Target, the uncharacterized protein YgaC from Escherichia coli O6:H1: MYLRPDEVARVLEKVGFTVDVVTQKAYGYRRGENYVYVNREARMGRTALVIHPTLKERSSTLAEPASDIKTCDHYQQFPLYLAGERHEHYGIPHGFSSRVALERYLNGLFGEAS

Starting design, an 87-residue minibinder: SRLFEMLAREVRGVMSRRQFRRLIRHFVLNYKASKELNPGFTEEQFKKVIAEVLKRRGYSRLLSGEYRGIVDKIAELAIRVAREEQQ

Folding the sequences together gives this model.
């Protein structure tokens, strides 16, 4: 059973991220130069955390992603992908089964908060 | 860099230096991500990305005649930084 979007948000706050934007589809969270999204549409939580695609290789050493990419027009801090006439922002989705696992992942990827 | 500081001054009527640094960082990472997905991604395609992001973020004034050439210069800066970081 995966952590739900709001549980992911609480762990992000615990490790020092602060909310930047709230939309129907997403919470945007920032810590210094690092930015992540919480996918509010992930009701079962499998895709509740979305990380920047340039972090894909480092992230893969810490956890297996839920899928290759997740697109959402609300992820405006993430790269814009041009594919013909479609223009969507995208990131790499993840799900976690415990707060401890997620916290370890976030510390591994972004370093511990000072 | 000298190009960064010049552009940061040029756009101060629209955004702060800190906002501009974050924007350039976004474009550097957008370029890297786009080249990863499509090795044939071109500078002209990147300029279209820059223009669209500026529109979506409320910075469409930078697309006006007041700022002629600013998208080209932003693209040049971001690509330069992206290439330097790959070394």
């Amino acid at each position: 059973m995966y952590l739900r979007p709001d549980e992911v948000a609480r762990v992000l706050e615990k490790v020092g991220f602060t909310v930047d934007v709230v939309t129907q589809k997403a919470y945007g969270y920032r810590r210094g130069e690092n930015y992540v999204y919480v996918n509010r549409e992930a009701r079962m939580g499998r895709t509740a955390l979305v990380i920047h695609p340039t972090l894909k290789e480092r992230s893969s050493t810490l956890a297996e992603p839920a899928s290759d990419i997740k697109t959402c027009d609300h992820y405006q801090q993430f790269p814009l992908y041009l594919a013909g006439e479609r223009h969507e922002h995208y990131g790499i989705p993840h799900g976690f089964s415990s707060r401890v696992a997620l916290e370890r992942y976030l510390n591994g990827l972004f370093g511990e908060a000072s | 860099s000298r190009l960064f500081e010049m552009l940061a001054r040029e756009v101060r009527g629209v955004m702060s230096r800190r906002q501009f640094r974050r924007l350039i960082r976004h474009f550097v990472l957008n370029y890297k991500a786009s080249k990863e997905l499509n090795p044939g991604f071109t500078e002209e395609q990147f300029k279209k990305v820059i223009a669209e992001v500026l529109k979506r973020r409320g910075y469409s004034r930078l697309l006006s005649g007041e700022y002629r050439g600013i998208v080209d210069k932003i693209a040049e800066l971001a690509i330069r930084v992206a290439r330097e970081e790959q070394q």

The site centres on the target's Gln76–Pro79 loop and the strand residues Leu80–Leu82, His87, His89 and Tyr90, and extends to His52 and Thr54. Binder helices 2 and 3 cover this mixture of hydrophobic side chains and polar backbone groups. All structures and outcomes here are computed predictions, not assay measurements. Each mutant is compared with the template, the best design up to that point.

## Mutant 1: Q45A + E66K

Binder Gln45, in helix 3, grazes target Leu82, while loop residue Glu66 has no stable contact. With these swaps, the predicted interaction is essentially undisturbed, and the template stays. Neither new residue engages the target, and contacts gained elsewhere with target Tyr81 bring no evident benefit.

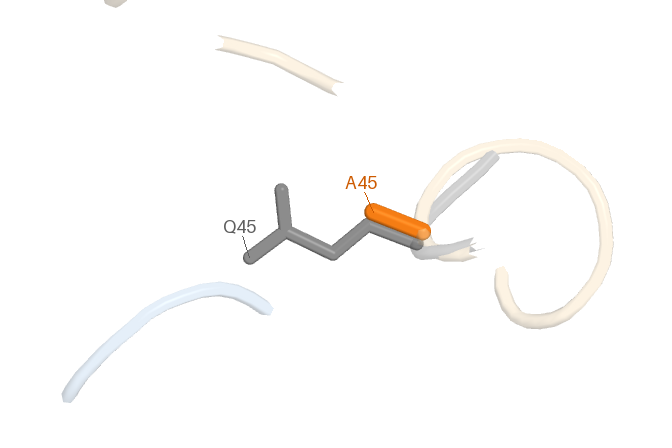
Q45A, with the old side chain gray and the new one orange; target residues, blue in other close-ups, are too distant to appear. The close-ups each come from a single predicted structure, whose polar contacts are dashed; only those that persist from model to model count as bonds in the text.

## Mutant 2: N30S + S34L

In helix 2, Asn30 rests on target Pro79 and hydrogen-bonds to the Leu80 backbone, while binder Ser34 only brushes target Leu80 and Tyr90. Predicted target engagement improves, and this mutant becomes the template. Ser30 keeps the proline contact but loses the hydrogen bond, and Leu34 packs against target Tyr81 and Tyr90. Covering these aromatic rings plausibly outweighs the lost bond, although neither swap is tested alone.

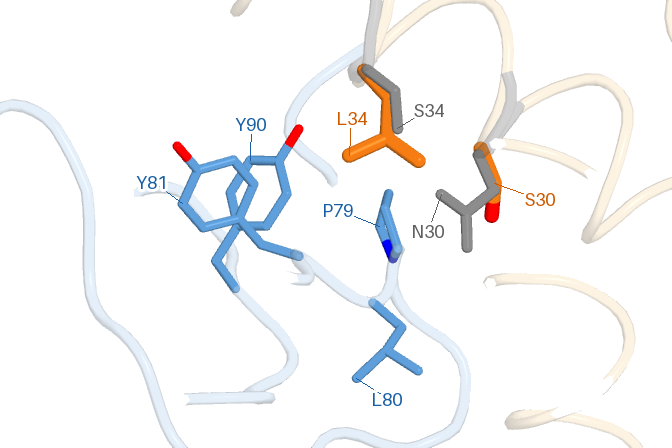
N30S + S34L with target Pro79, Leu80, Tyr81 and Tyr90.

## Mutant 3: Q19E + E85L

The binder is altered at Gln19 in helix 2 and Glu85 in helix 5, neither in steady contact. Its modelled grip stays about as it was, and the swaps are dropped. Both positions remain off the interface. Binder Arg21 and Arg25 reach target Glu33, without apparent gain.

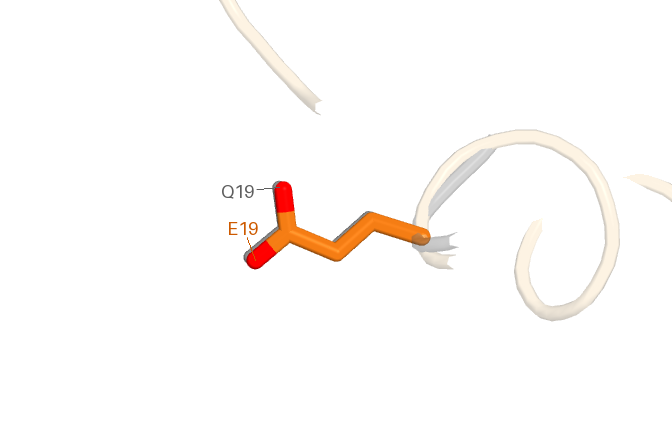
Q19E, with no target residue near enough to draw.

## Mutant 4: A33V + R57T

Ala33 in helix 2 sits against target Pro53 and Pro79, and its backbone hydrogen-bonds to target Tyr90. Arg57 in helix 3 bonds to the target's Gln76 backbone. Put simply, the binder is predicted to stick far less tightly. No reliable pose emerges. Branched valine may crowd the prolines, or threonine may be too short to reach the loop.

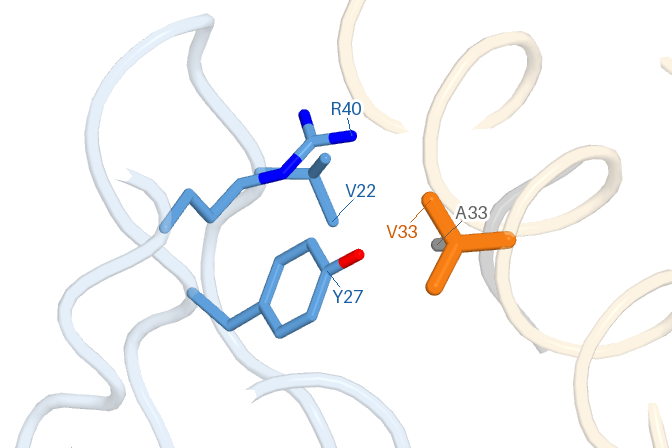
A33V, with the old binder overlaid on the new pose, beside target Val22, Tyr27 and Arg40.

## Mutant 5: H26M + E52V

His26 in helix 2 lies against target Gln77 and Phe78 and hydrogen-bonds to the Gln77 backbone. Glu52 in helix 3 touches target Leu80. Adding these swaps should make binding much weaker. The binder shifts, leaving Met26 only skimming target Gln76, while Val52 still meets Leu80. Methionine cannot donate histidine's hydrogen bond, which may remove an anchor.

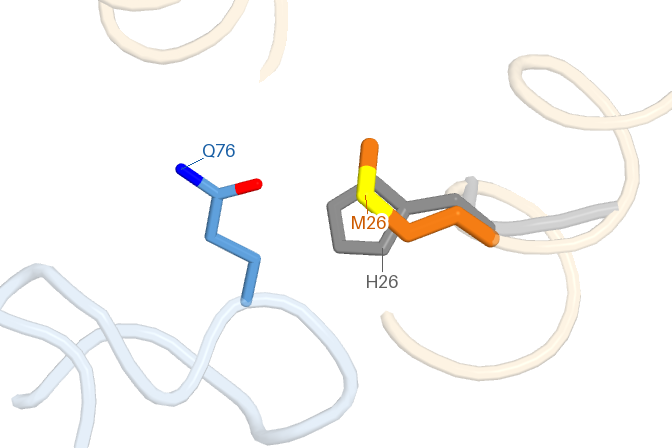
H26M near target Gln76, with the old binder overlaid on the new pose.

## Mutant 6: Y59F + K73R

Tyr59 in helix 4 and Lys73 in helix 5 have no lasting target contact. Predicted binding holds steady, and the template is retained. The new residues also stay clear of the target, which probably explains why these conservative swaps matter little despite some rearranged contacts elsewhere.

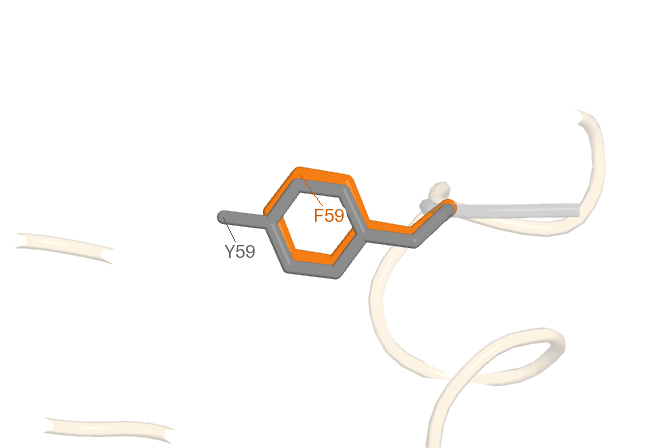
Y59F, with no target residue within drawing range.

## Mutant 7: V49W + R56L

In helix 3, Val49 touches target Leu82. Binder Arg56 lies along target Leu80 and His87, hydrogen-bonding to the His87 backbone and to His89. With these swaps, the predicted interaction is severely undermined. The binder cannot be placed with confidence. Tryptophan may be too bulky, and leucine lacks arginine's hydrogen-bonding group, so either could be responsible.

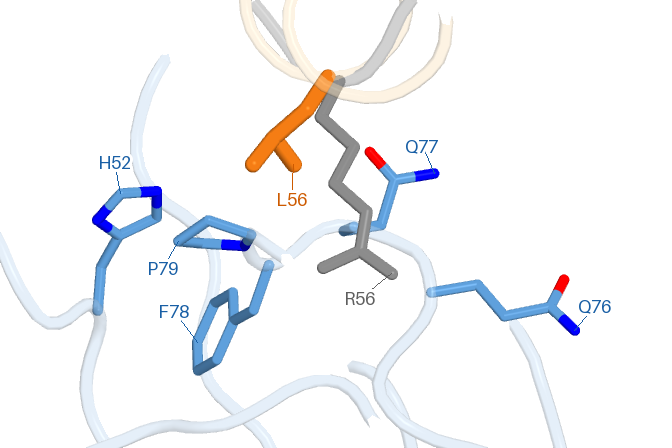
R56L, with the old binder overlaid on the new pose, near target His52 and Gln76–Pro79.

## Mutant 8: L37I + R56H

Leu37 in helix 2 covers target Tyr81 and Tyr90, while binder Arg56 spans target Leu80, His87 and His89. Computed engagement is sharply reduced, and the binding mode becomes uncertain. Histidine can hydrogen-bond but probably lacks arginine's reach, and isoleucine's branch near the backbone may fit the tyrosines poorly.

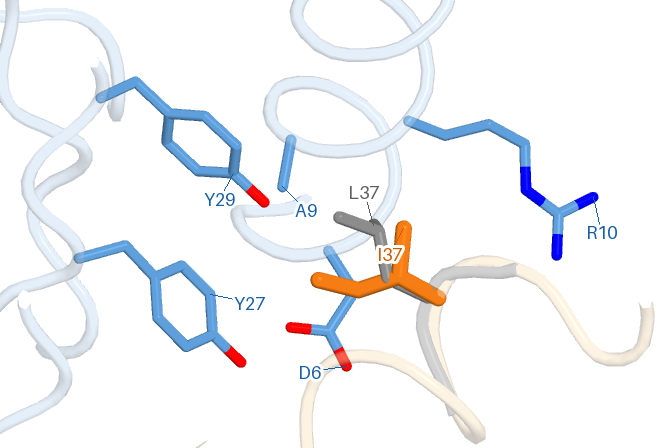
L37I, with the old binder overlaid on the new pose, near target Asp6, Ala9, Arg10, Tyr27 and Tyr29.

## Mutant 9: L29Y + L34F

Helix 2 is altered at Leu29, which meets target His52 and Thr54, and at Leu34, which meets target Tyr81 and Tyr90. The binder's predicted grip is greatly loosened. No dependable contacts can be assigned, but rigid aromatic rings may not fit one or both of the spaces that leucine fills.

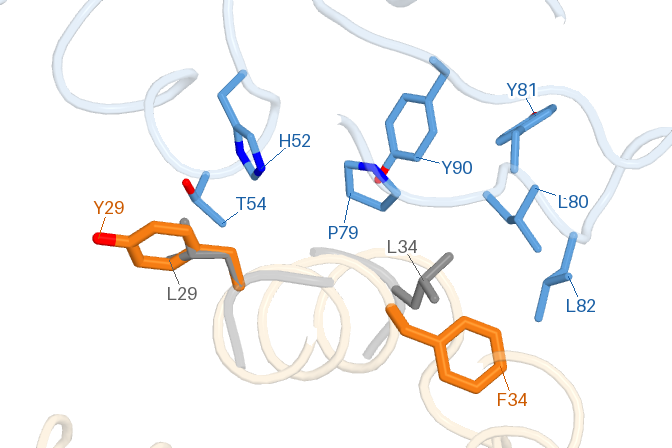
L29Y + L34F with target residues including His52, Thr54, Tyr81 and Tyr90.

## Mutant 10: L29T + R56V

These swaps shorten binder Leu29, against target His52 and Thr54, and binder Arg56, bonded to target His87 and His89. The mutant is expected to stick far less tightly and has no well-defined pose. Both replacements have less reach and are poorer helix formers. Every Arg56 replacement so far accompanies a large loss, suggesting that arginine matters, though always alongside another swap.

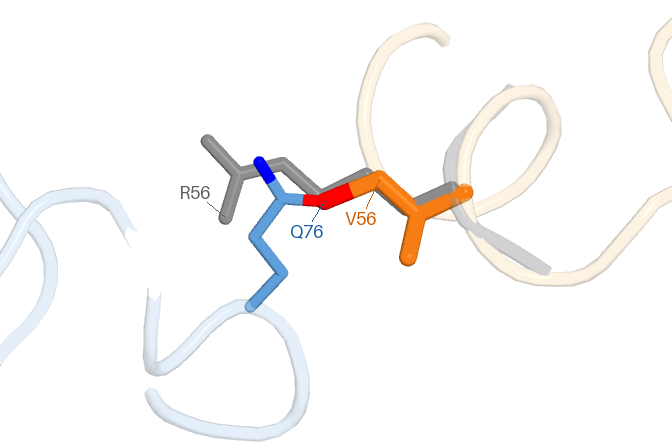
R56V near target Gln76, with the old binder overlaid on the new pose.

## Mutant 11: H26L + S30M

Binder His26 holds target Gln77 and Phe78, and Ser30, a helical turn away, touches target Pro79. Introducing this pair should weaken binding greatly. The resulting placement is unreliable. Leucine, like methionine before it, cannot supply the His26 hydrogen bond, and Met30 may be too large beside the proline.

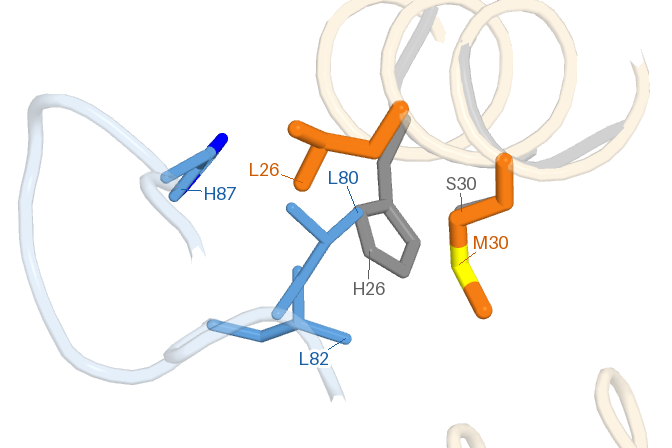
H26L + S30M, with the old binder overlaid on the new pose, near target Leu80, Leu82 and His87.

## Mutant 12: L37M + E52M

Binder Leu37 contacts target Tyr81 and Tyr90, and binder Glu52 contacts target Leu80. Modelled binding holds level with the template, which is kept. Met37 preserves the tyrosine contacts, and Met52 keeps Leu80 while adding target His87, although binder Ala33 and Leu34 lose some contacts. Flexible, nonpolar methionine appears to be an adequate substitute at both positions.

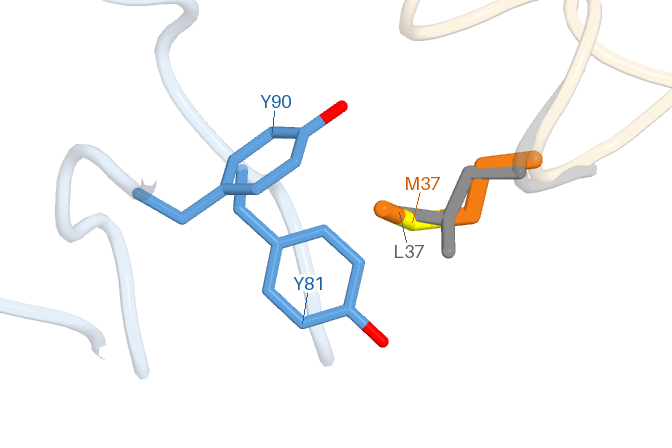
L37M with target Tyr81 and Tyr90.

## Mutant 13: V28A + K32I

In helix 2, Val28 has no stable target contact and Lys32 just reaches target Thr54. With these swaps, the predicted interaction is reinforced, and both are carried forward. Ile32 packs against Thr54, Ala28 remains off the interface, and binder Arg25 gains a salt bridge to target Glu33 and a hydrogen bond to its backbone. Isoleucine plausibly suits threonine's methyl group, but either swap could contribute.

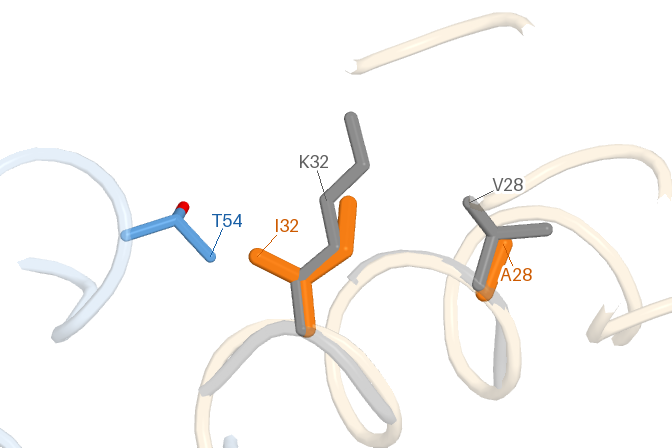
V28A + K32I with target Thr54.

## Mutant 14: R25N + L34I

Arg25 in helix 2 pairs with target Glu33, and binder Leu34 now touches target Pro79, Tyr81 and Tyr90. Predicted engagement is reduced relative to the template. Asn25 scarcely reaches the glutamate, and Ile34 retains only the proline. Losing the charge pair, the tyrosine packing or both probably accounts for the decline.

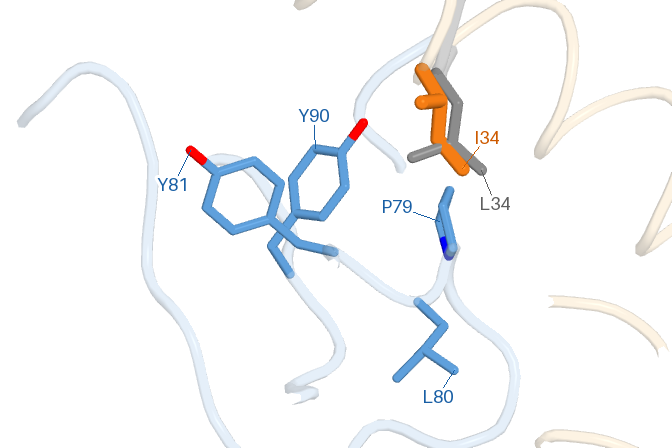
L34I with target Pro79, Leu80, Tyr81 and Tyr90.

## Mutant 15: N38D + E85L

The binder is altered at Asn38, in the loop after helix 2, and at Glu85, neither steadily touching the target. Its modelled grip tightens slightly, making this the template. Asp38 rests against target Tyr81 and hydrogen-bonds to it, as suits a carboxylate near a tyrosine hydroxyl. Leu85 makes no stable contact and brings no gain in mutant 3, so Asp38 is the likelier contributor.

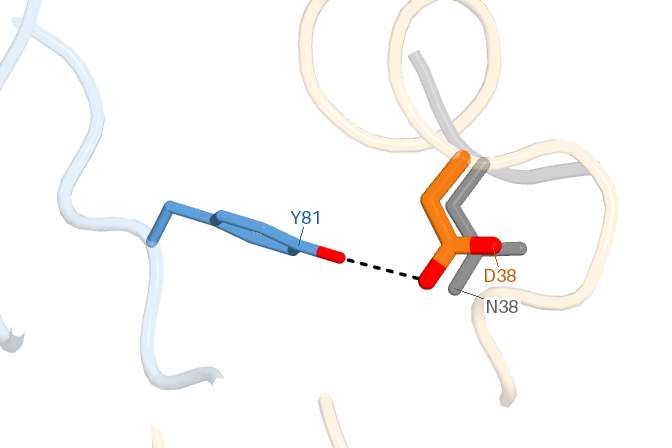
N38D with target Tyr81.

## Mutant 16: R25K + A33S

Binder Arg25 forms its salt bridge with target Glu33, while binder Ala33 sits by target Pro53, Pro79 and Tyr90. The mutant is predicted to stick much as before and is not adopted. Lys25 preserves the salt bridge, and Ser33 touches Pro53 and bonds to Tyr90 but gives up Pro79. Conserving positive charge and small size, respectively, seems sufficient.

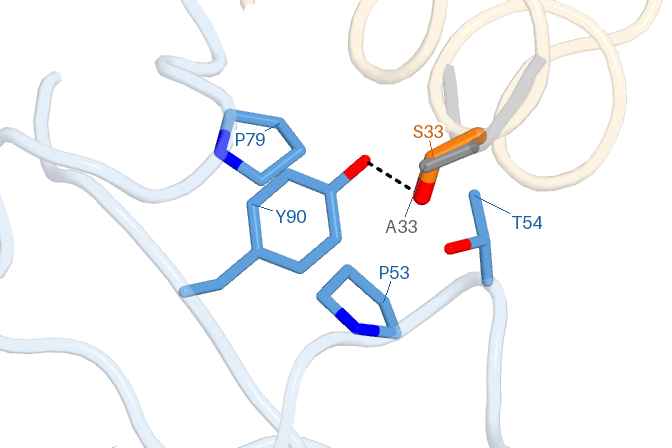
A33S with target Pro53, Thr54, Pro79 and Tyr90.

## Mutant 17: S30N + L37R

Binder Ser30 touches target Pro79, and binder Leu37 covers target Tyr81 and Tyr90. Adding these swaps should make binding far weaker. Both positions keep their partners, Asn30 adds a hydrogen bond to target His52, and Arg37 reaches target Ile69. However, binder His26 loses target Phe78, and binder Arg56 loses its bond to the target's His87 backbone. The contacts alone hardly explain so large a drop; partly burying arginine's charge may be costly.

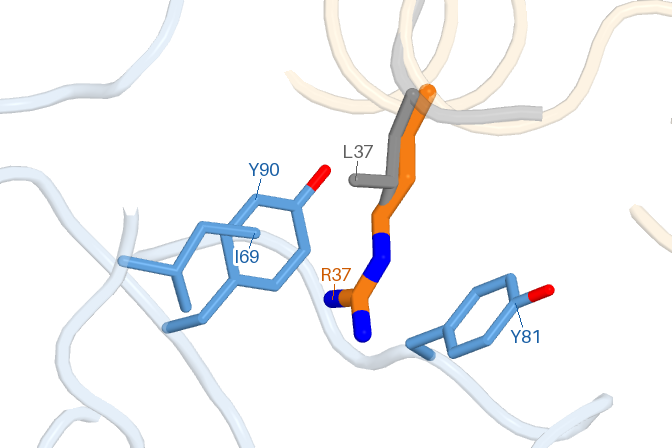
L37R with target Ile69, Tyr81 and Tyr90.

## Mutant 18: R25K + S30L

These swaps replace binder Arg25, paired with target Glu33, and binder Ser30, beside target Pro79. Predicted binding deteriorates markedly, with no trustworthy pose. Because Lys25 is tolerated in mutant 16, crowding by Leu30 is the more probable cause, consistent with the Met30 mutant.

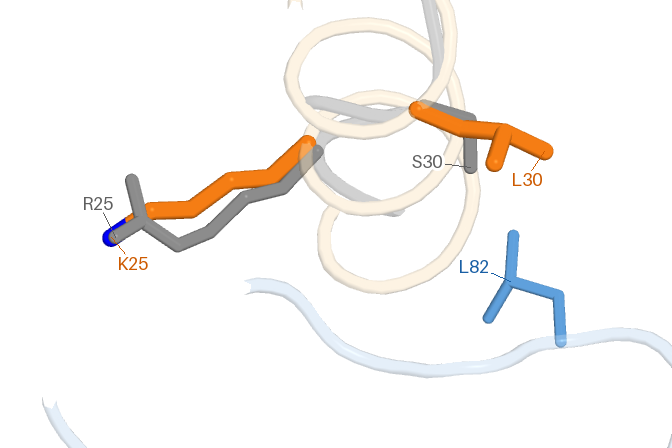
R25K + S30L near target Leu82, with the old binder overlaid on the new pose.

## What YgaC wants from a binder

The best design is mutant 15, which carries V28A + N30S + K32I + S34L + N38D + E85L and is predicted to bind far better than the start, with a confidently modelled interface.

Final sequence: SRLFEMLAREVRGVMSRRQFRRLIRHFALSYIALKELDPGFTEEQFKKVIAEVLKRRGYSRLLSGEYRGIVDKIAELAIRVARELQQ

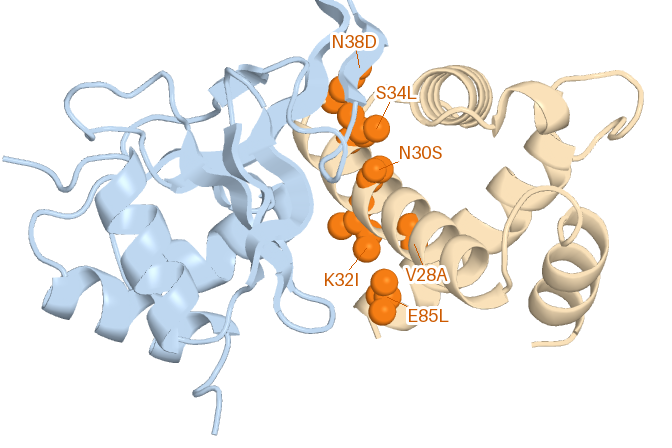
The final complex, with the target pale blue, the binder pale orange and side chains that differ from the start as orange spheres.

Because the swaps come in pairs, preferences at single positions remain inferences. Along binder helix 2, the predictions favor nonpolar side chains of a particular shape: Leu29 and Ile32 by target Thr54, and Leu34 with leucine or methionine at 37 over target Tyr81 and Tyr90. Small residues are preferred facing the target prolines, with serine at 30 and alanine or serine at 33.

Around this core, the predictions favor hydrogen-bond donors that reach the target backbone, with binder His26, Arg56 and Arg57 meeting target Gln77, His87 and Gln76, respectively. A positive residue at binder position 25 complements target Glu33, and binder Asp38 may add a little at target Tyr81. Helix 3 positions 49, 52 and 53 cover target Leu80 and Leu82.

The predictions disfavor bulk at binder positions 30, 33 and 49, aromatic or beta-branched replacements for Leu29 and Leu34, arginine or isoleucine at 37, and replacing the histidine and arginines that bond to the target backbone.